Fitting a nanobody to a GyrI-like domain

The site on this bacterial GyrI-like small molecule binding domain-containing protein posed a mixed chemical problem. Aromatic and aliphatic side chains lay among lysines, arginines and scattered acids, so a binder had to cover nonpolar surface while accommodating the charges around it.

Target sequence: MKKVDYRKDFKELYLPKETPVIINVPELPFIYVDGEGDPNKEGFQKDTELLYALSYGARMSYKWPDPPAGWYEYTVFPLEGVWDLVDKGVSHLDKDNLKYRLMIRQPDFLDRTLYEGIAAEVARKKKLQTEKAVFGSFTEGLVCQMLHKGSYDTESRSFGIMEEFCRTNGYERLEKTHREIYLSDPRKTKEEDLKTVLRFRIIKKGI

Starting nanobody (VHH): QVQLQESGGGLVQPGGSLRLSCAASGTIDDFDEMGWYRQAPGKERELVASIAGFGYLLYAESVEGRFTISRDNVKNTLYLQMNSLKPEDTAMYYCRDDYHDSWGQGTQVTVSS

Here is the predicted structure of the unmutated complex.
């Protein structure tokens, strides 16, 4: 039986180098939650907890009396956040002005019927409000991505490198939102050692 | 690769406490999922607790509220604090590292009734 591990099986998506690269991201299934505000505050933490509770619900579904026939062993995918501003006239340095979609990619065996069962079990067992979470798929398409080492507050340097790389190669950034894929726990990792994949959508300029 | 060594098992009375340790010899990314499993005689090995990505904690229902998993990245050590121990907790306890699929040799916990 093949164990799926994103660190081994999907390195191009999750383990880029500290230099920019252009890739195509196919349609991927997710559980996601929309929220607002400072990620250091309780709201973000609760949204993260909900996503992990649901994702580990899927991971452990083989223990159910009627387990899903297509279940396979896998490492739960990393937390991702798509970030934007609530009020575009207010600085992104005001963390209360941030809005996000937090997401965790799901295995191919997760379908809507299984998801609904997991959500019901998590709501009952963990006493979480699961209706905030949505199961759905997204296609990012053409993106620029890069590994960022360091604090979240220094990400502008990496974005500058990525934008210059795109410009030099005939691409431009499609939108001001960006995706972060978290490869380290900020509560246990020194700021200089934090690892985050930065990604934004791009479009090729005219030929 | 990674080698794992458990310690801290022993004989304890019901209601007592033990703290298990799992020392890792090798590089373990702090984002790598690590966990404790147990196997009682005649039973299958079962998950007891794990620390997963972004620090999410997963506990078996039978131990939730009584056991606490923790990790010290400086000492490269995984811990399991076991409180309010019951005879049903008697088992061989194993440490596991998800990325390398590595297991320790186990440490015996015996809760006398």
């Amino acid at each position: 039986m093949k164990k799926v591990d994103y660190r081994k099986d999907f390195k191009e998506l999750y383990l880029p180098k500290e230099t920019p690269v252009i890739i195509n991201v196919p349609e991927l299934p997710f559980i996601y939650v929309d929220g607002e505000g400072d990620p250091n505050k309780e709201g973000f933490q609760k949204d993260t907890e909900l996503l992990y509770a649901l994702s580990y619900g899927a991971r452990m579904s083989y223990k159910w009396p009627d387990p899903p026939a297509g279940w396979y062993e896998y490492t739960v995918f990393p937390l991702e956040g798509v970030w934007d501003l609530v009020d575009k006239g207010v600085s992104h340095l005001d963390k209360d002005n941030l809005k996000y979609r937090l997401m965790i990619r799901q295995p191919d065996f997760l379908d809507r019927t299984l998801y609904e069962g997991i959500a019901a079990e998590v709501a009952r067992k963990k006493k979480l409000q699961t209706e905030k979470a949505v199961f759905g798929s997204f296609t990012e398409g053409l993106v620029c991505q890069m590994l960022h080492k360091g604090s979240y507050d220094t990400e502008s340097r990496s974005f500058g490198i990525m934008e210059e790389f795109c410009r030099t190669n005939g691409y431009e950034r499609l939108e001001k939102t960006h995706r972060e894929i978290y490869l380290s726990d900020p509560r246990k990792t020194k700021e200089e050692d934090l690892k985050t994949v930065l990604r934004f959508r791009i479009i090729k300029k005219g030929i | 690769q990674v080698q794992l060594q458990e310690s801290g098992g022993g004989l304890v009375q019901p209601g007592g406490s033990l703290r298990l340790s799992c020392a890792a010899s090798g590089t373990i990314d702090d984002f790598d999922e690590m966990g404790w499993y147990r196997q009682a005689p005649g039973k299958e090995r079962e998950l007891v607790a794990s620390i997963a990505g972004f620090g999410y904690l997963l506990y078996a229902e039978s131990v939730e509220g009584r056991f606490t998993i923790s990790r010290d990245n400086v000492k490269n050590t995984l811990y399991l604090q076991m409180n309010s121990l019951k005879p049903e907790d008697t088992a061989m306890y194993y440490c596991r590292d998800d990325y390398h699929d590595s297991w320790g040799q186990g440490t015996q916990v015996t809760v006398s009734s």

All structures were modelled, and each outcome came from comparing predicted interfaces, with nothing measured. Residues are numbered sequentially along each chain, not by an antibody scheme. Substitutions always refer to the binder, and each variant was compared with the reference, the best design up to that point.

F54A, in CDR2, was predicted to be detrimental to binding relative to the starting design. The phenylalanine had nestled among target T48, Y52, L79, Y182 and P186. Alanine kept the backbone hydrogen bond to target R187, but its methyl group reached only Y52, presumably leaving a largely nonpolar pocket underfilled. F54 was retained.

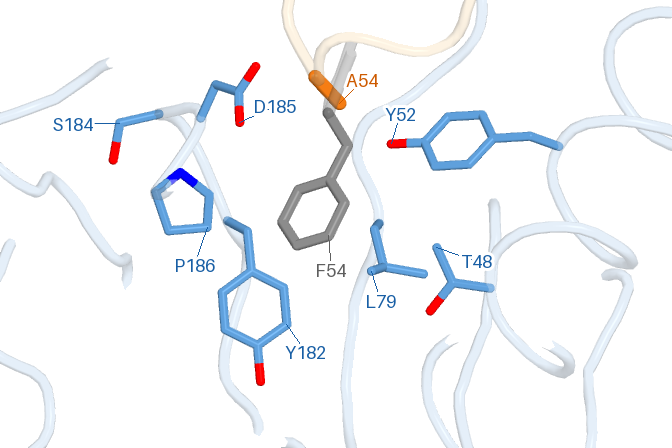
F54A among target T48, Y52, L79, Y182 and P186, with the old side chain gray, the new one orange and target residues blue. Here and below, any dashes link polar atoms that lie close in one sampled model; the description keeps to bonds found in a majority of the models.

G53P, one position earlier, came out as a predicted improvement. Like the glycine, proline only grazed target Y52 and Y56. Elsewhere, binder E33 settled against target Y56, F54 reached target D185, and binder R96 no longer sat near the like-charged target R59. Proline restricts the backbone and may have held CDR2 in a useful shape. This variant became the reference.

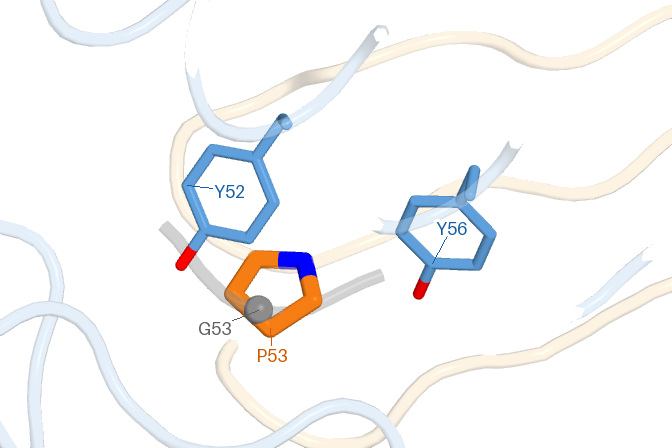
G53P beside target Y52 and Y56.

With Y56W in CDR2, the target was expected to be held far more weakly. The binder's tyrosine had rested against target Y52, A53 and Y56, all in a helix. Tryptophan kept these partners and added E49, but binder L58 lost target M60, and binder D98 lost its backbone hydrogen bond to target K3. The larger ring may have shifted the whole binder. The tyrosine stayed.

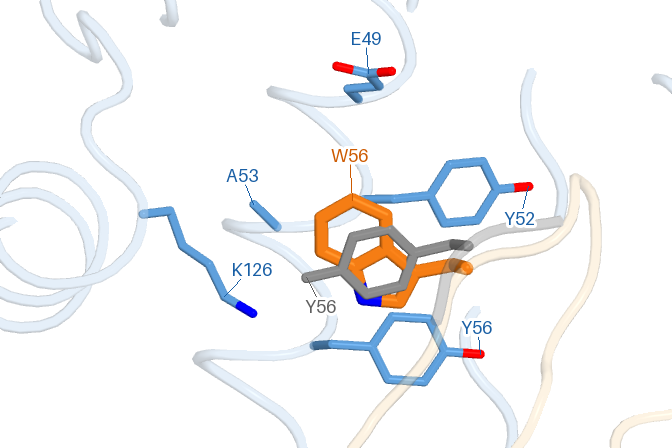
Y56W with target E49, Y52, A53 and Y56.

According to the model, G55P likely diminished binding greatly. This CDR2 glycine had only brushed target D185 and R187, and the proline variant could not be placed reliably, leaving no new contacts to interpret. The loop may need a backbone shape here that glycine allows and proline forbids. G55 was kept.

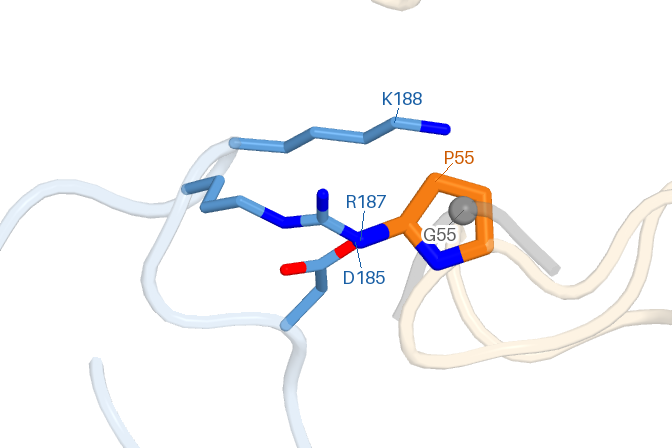
G55P near target D185, R187 and K188.

When P53I was combined with D98S in CDR3, predicted binding suffered badly. Isoleucine made fuller contact with target Y52 than proline had. Serine, however, barely reached target K3, whereas the aspartate had formed salt bridges with K3 and R7, a hydrogen bond with T75 and a backbone hydrogen bond with K3. Binder E33 also lost its salt bridge to target R59. Lost charge pairing was a plausible cause, but the two substitutions could not be separated, and neither was kept.

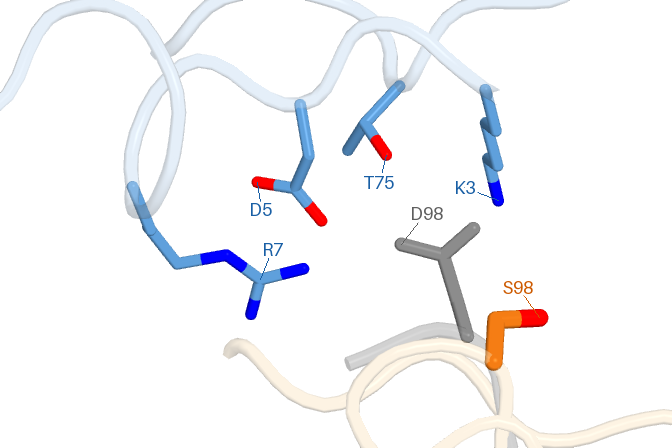
D98S with target K3, D5, R7 and T75.

Following Y56G, the nanobody was computed to bind far more weakly. Glycine removed the ring that had lain against target Y52, A53 and Y56, and no dependable arrangement of the complex emerged. Together with the tryptophan result, this suggested that the helix face needed a ring of about tyrosine's size. The reference was unchanged.

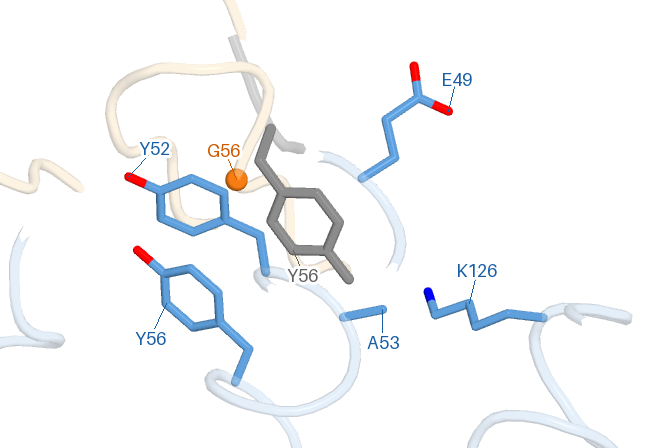
Y56G with target E49, Y52, A53 and Y56.

F54I was predicted to be strongly detrimental. Of the pocket that phenylalanine had occupied, isoleucine touched only target Y52, although the backbone hydrogen bond to R187 survived. Binder F31 lost target Y182, and binder R96 again approached target R59. Hydrophobicity alone seemed unable to replace a flat ring, though the pocket contacts did not explain why the penalty exceeded alanine's. F54 stayed.

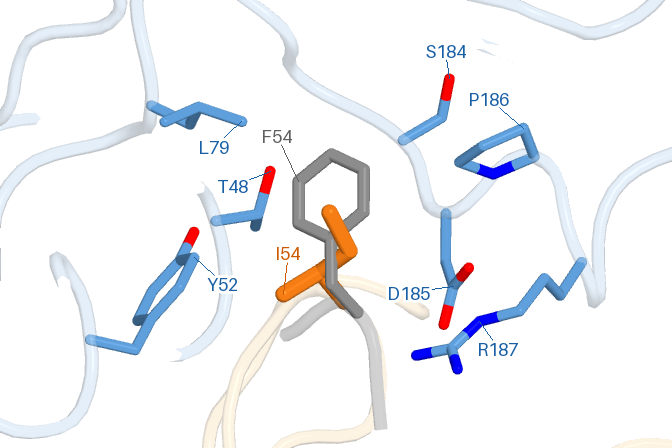
F54I with target T48, Y52, L79, P186 and R187.

Y99E, in CDR3, amounted to a neutral change in the prediction. Tyrosine had leaned on target R7 and K8, with a backbone hydrogen bond to K8. Glutamate kept only the R7 contact and formed no salt bridge. The ring appeared dispensable, or perhaps general attraction to the basic patch offset its loss. The reference kept Y99.

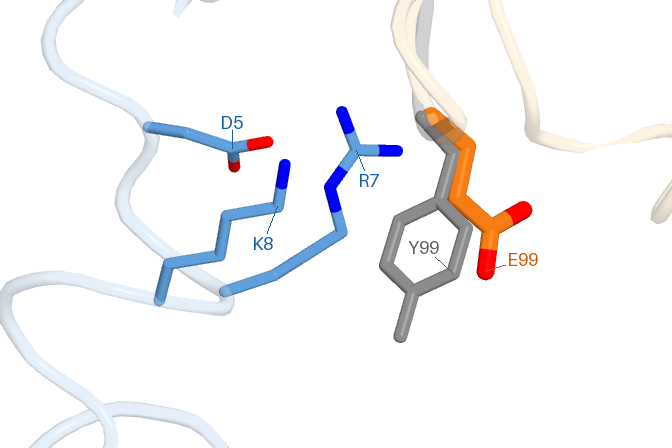
Y99E beside target D5, R7 and K8.

With F31G in CDR1 and P53T together, the expected hold on the target was much weaker. F31 had covered target Y182, L183 and S184, whereas glycine merely skimmed R7. Threonine gained hydrogen bonding to target Y56, but binder E33 lost its packing against that tyrosine and its salt bridge to R59, and framework L47 lost target M60. Either the missing ring or the missing proline could have been responsible, and both substitutions were dropped.

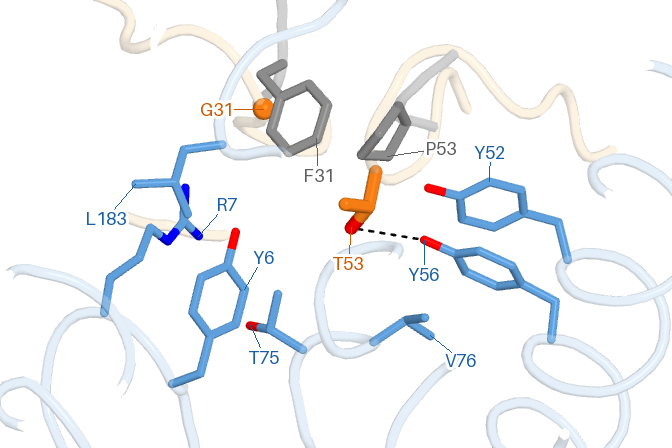
F31G and P53T with target R7, Y52, Y56 and L183.

The model indicated that D98T likely diminished binding. Threonine made only glancing contact with target K3 and T75, giving up the aspartate's hydrogen bonds and its salt bridges to K3 and R7. As with serine, a hydroxyl did not reproduce the carboxylate's interactions, which apparently outweighed any repulsion from nearby target D5. D98 remained.

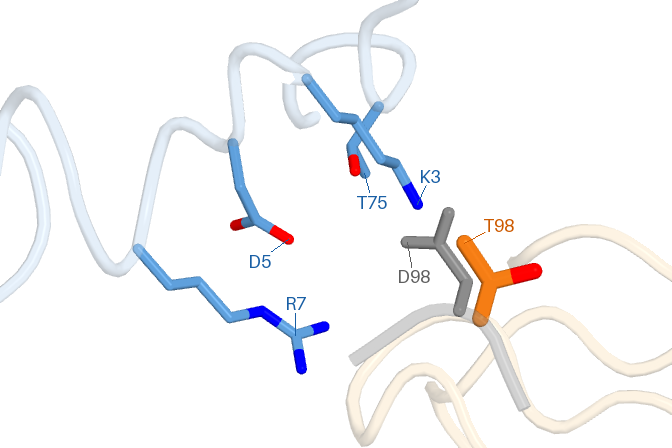
D98T with target K3, D5, R7 and T75.

In the case of F54W, predicted binding was essentially unaffected. Tryptophan kept most of the pocket contacts and the backbone hydrogen bond to target R187, gaining F44 and losing D185. Binder P53 moved against target Y52, while binder D32 lost its salt bridge to target R7. The pocket seemed to accept a larger aromatic ring without net benefit, so F54 stayed.

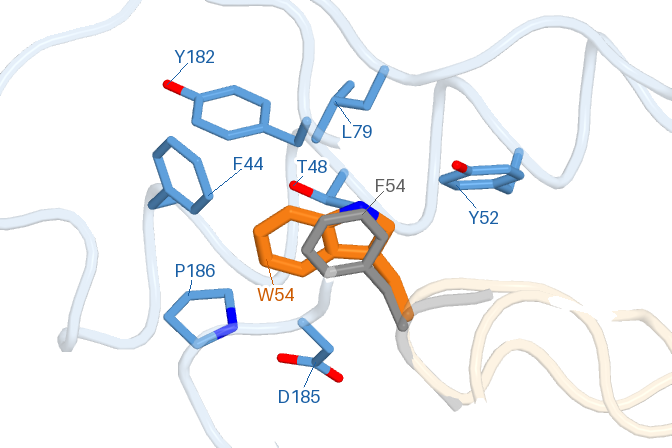
F54W among target F44, T48, Y52, L79, Y182 and P186.

Following D101E in CDR3, the nanobody was predicted to bind more strongly. The aspartate had made no lasting contact with the target. Glutamate, longer by one methylene, lay against target K3 and formed a salt bridge with K8. Since the charge was the same, the gain probably came from reach. This variant, carrying P53 and E101, became the reference.

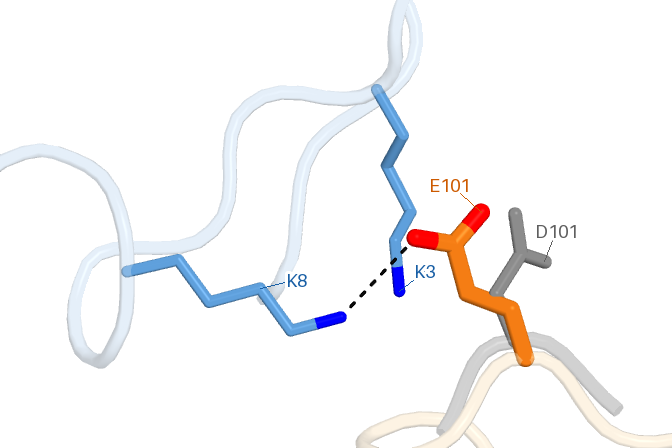
D101E with target K3 and K8.

F31M was likely neutral for binding in the model. Methionine preserved the phenylalanine's contacts with target L183, S184 and D185, losing only Y182. A flexible nonpolar side chain apparently covered this loop about as well as a ring did. The reference was left as it was.

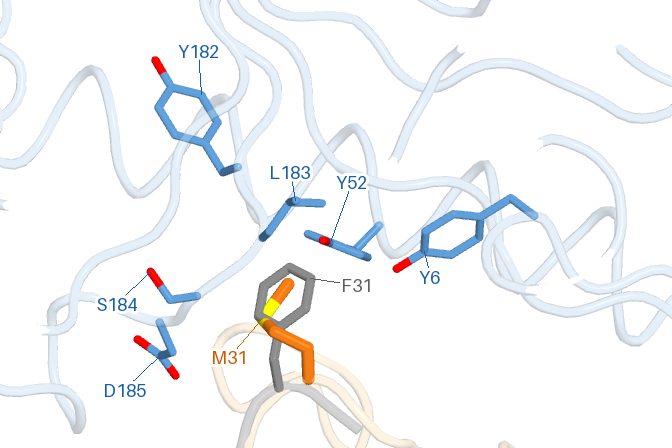
F31M beside target Y182, L183, S184 and D185.

F54D was a large predicted setback. Phenylalanine had filled the space among target T48, Y52, L79, Y182, D185 and P186, and with aspartate the complex could not be modelled with confidence. A short, charged side chain would presumably leave this largely nonpolar pocket unfilled and might also repel target D185. The reference kept F54.

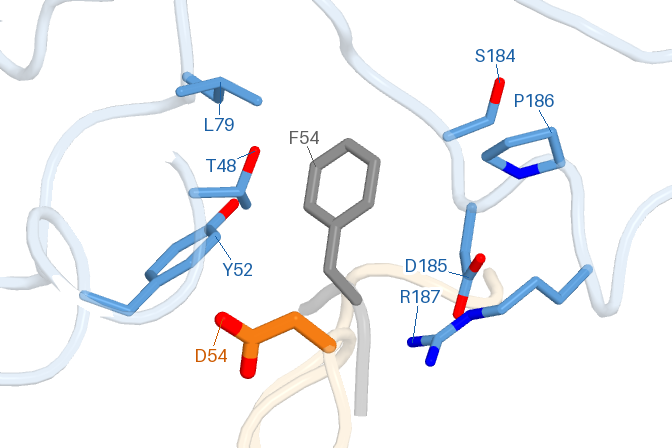
F54D with target T48, Y52, L79, D185 and P186.

F31M paired with A52G in CDR2 was expected to tighten the hold on the target. Methionine made the same contacts as it had on its own. Alanine had pressed against target Y56, which glycine hardly touched, and binder P53 now rested against target Y52. Because F31M alone had been neutral, the gain pointed to A52G, either independently or with the methionine. Removing the methyl group may have let CDR2 settle closer to the helix. Both substitutions were carried forward.

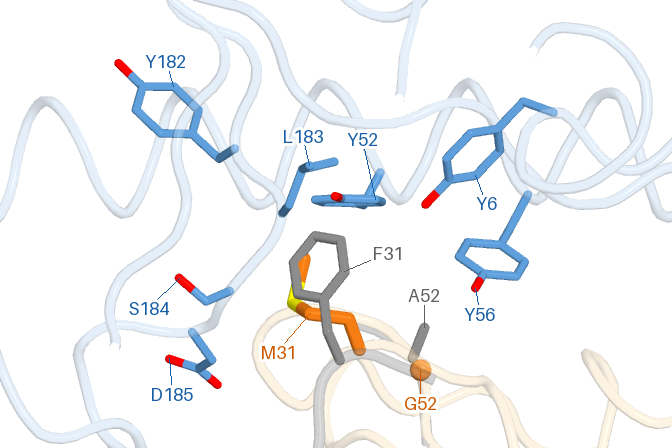
F31M and A52G with target Y52, Y56, L183, S184 and D185.

The best design overall carried F31M, A52G, G53P and D101E. It was predicted to bind far better than the starting nanobody, and its interface was modelled with confidence.

Final sequence: QVQLQESGGGLVQPGGSLRLSCAASGTIDDMDEMGWYRQAPGKERELVASIGPFGYLLYAESVEGRFTISRDNVKNTLYLQMNSLKPEDTAMYYCRDDYHESWGQGTQVTVSS

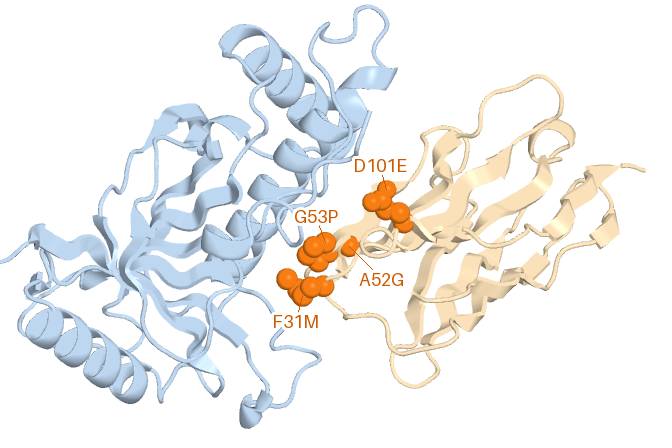
The final complex, with the target pale blue, the binder pale orange and side chains that differ from the start as orange spheres.

For this target, the predictions favored an aromatic ring at binder position 54, phenylalanine or tryptophan, in the pocket beside target Y52, L79 and P186, and tyrosine at binder position 56 against the helix. Around these, CDR2 did best with G52, P53 and G55. Position 31 accepted phenylalanine or methionine over target L183 to D185. The basic patch of target K3, R7 and K8 favored carboxylates, with aspartate at binder 98 and the longer glutamate at 101, while position 99 tolerated tyrosine or glutamate. Binder D32, E33, E61 and R96 supplied further salt bridges, and L47 and L58 covered target M60, though none of these positions was varied. The predictions argued against small, branched or acidic side chains at binder 54, proline at 55, glycine or tryptophan at 56, and trading the charge at 98 for a hydroxyl.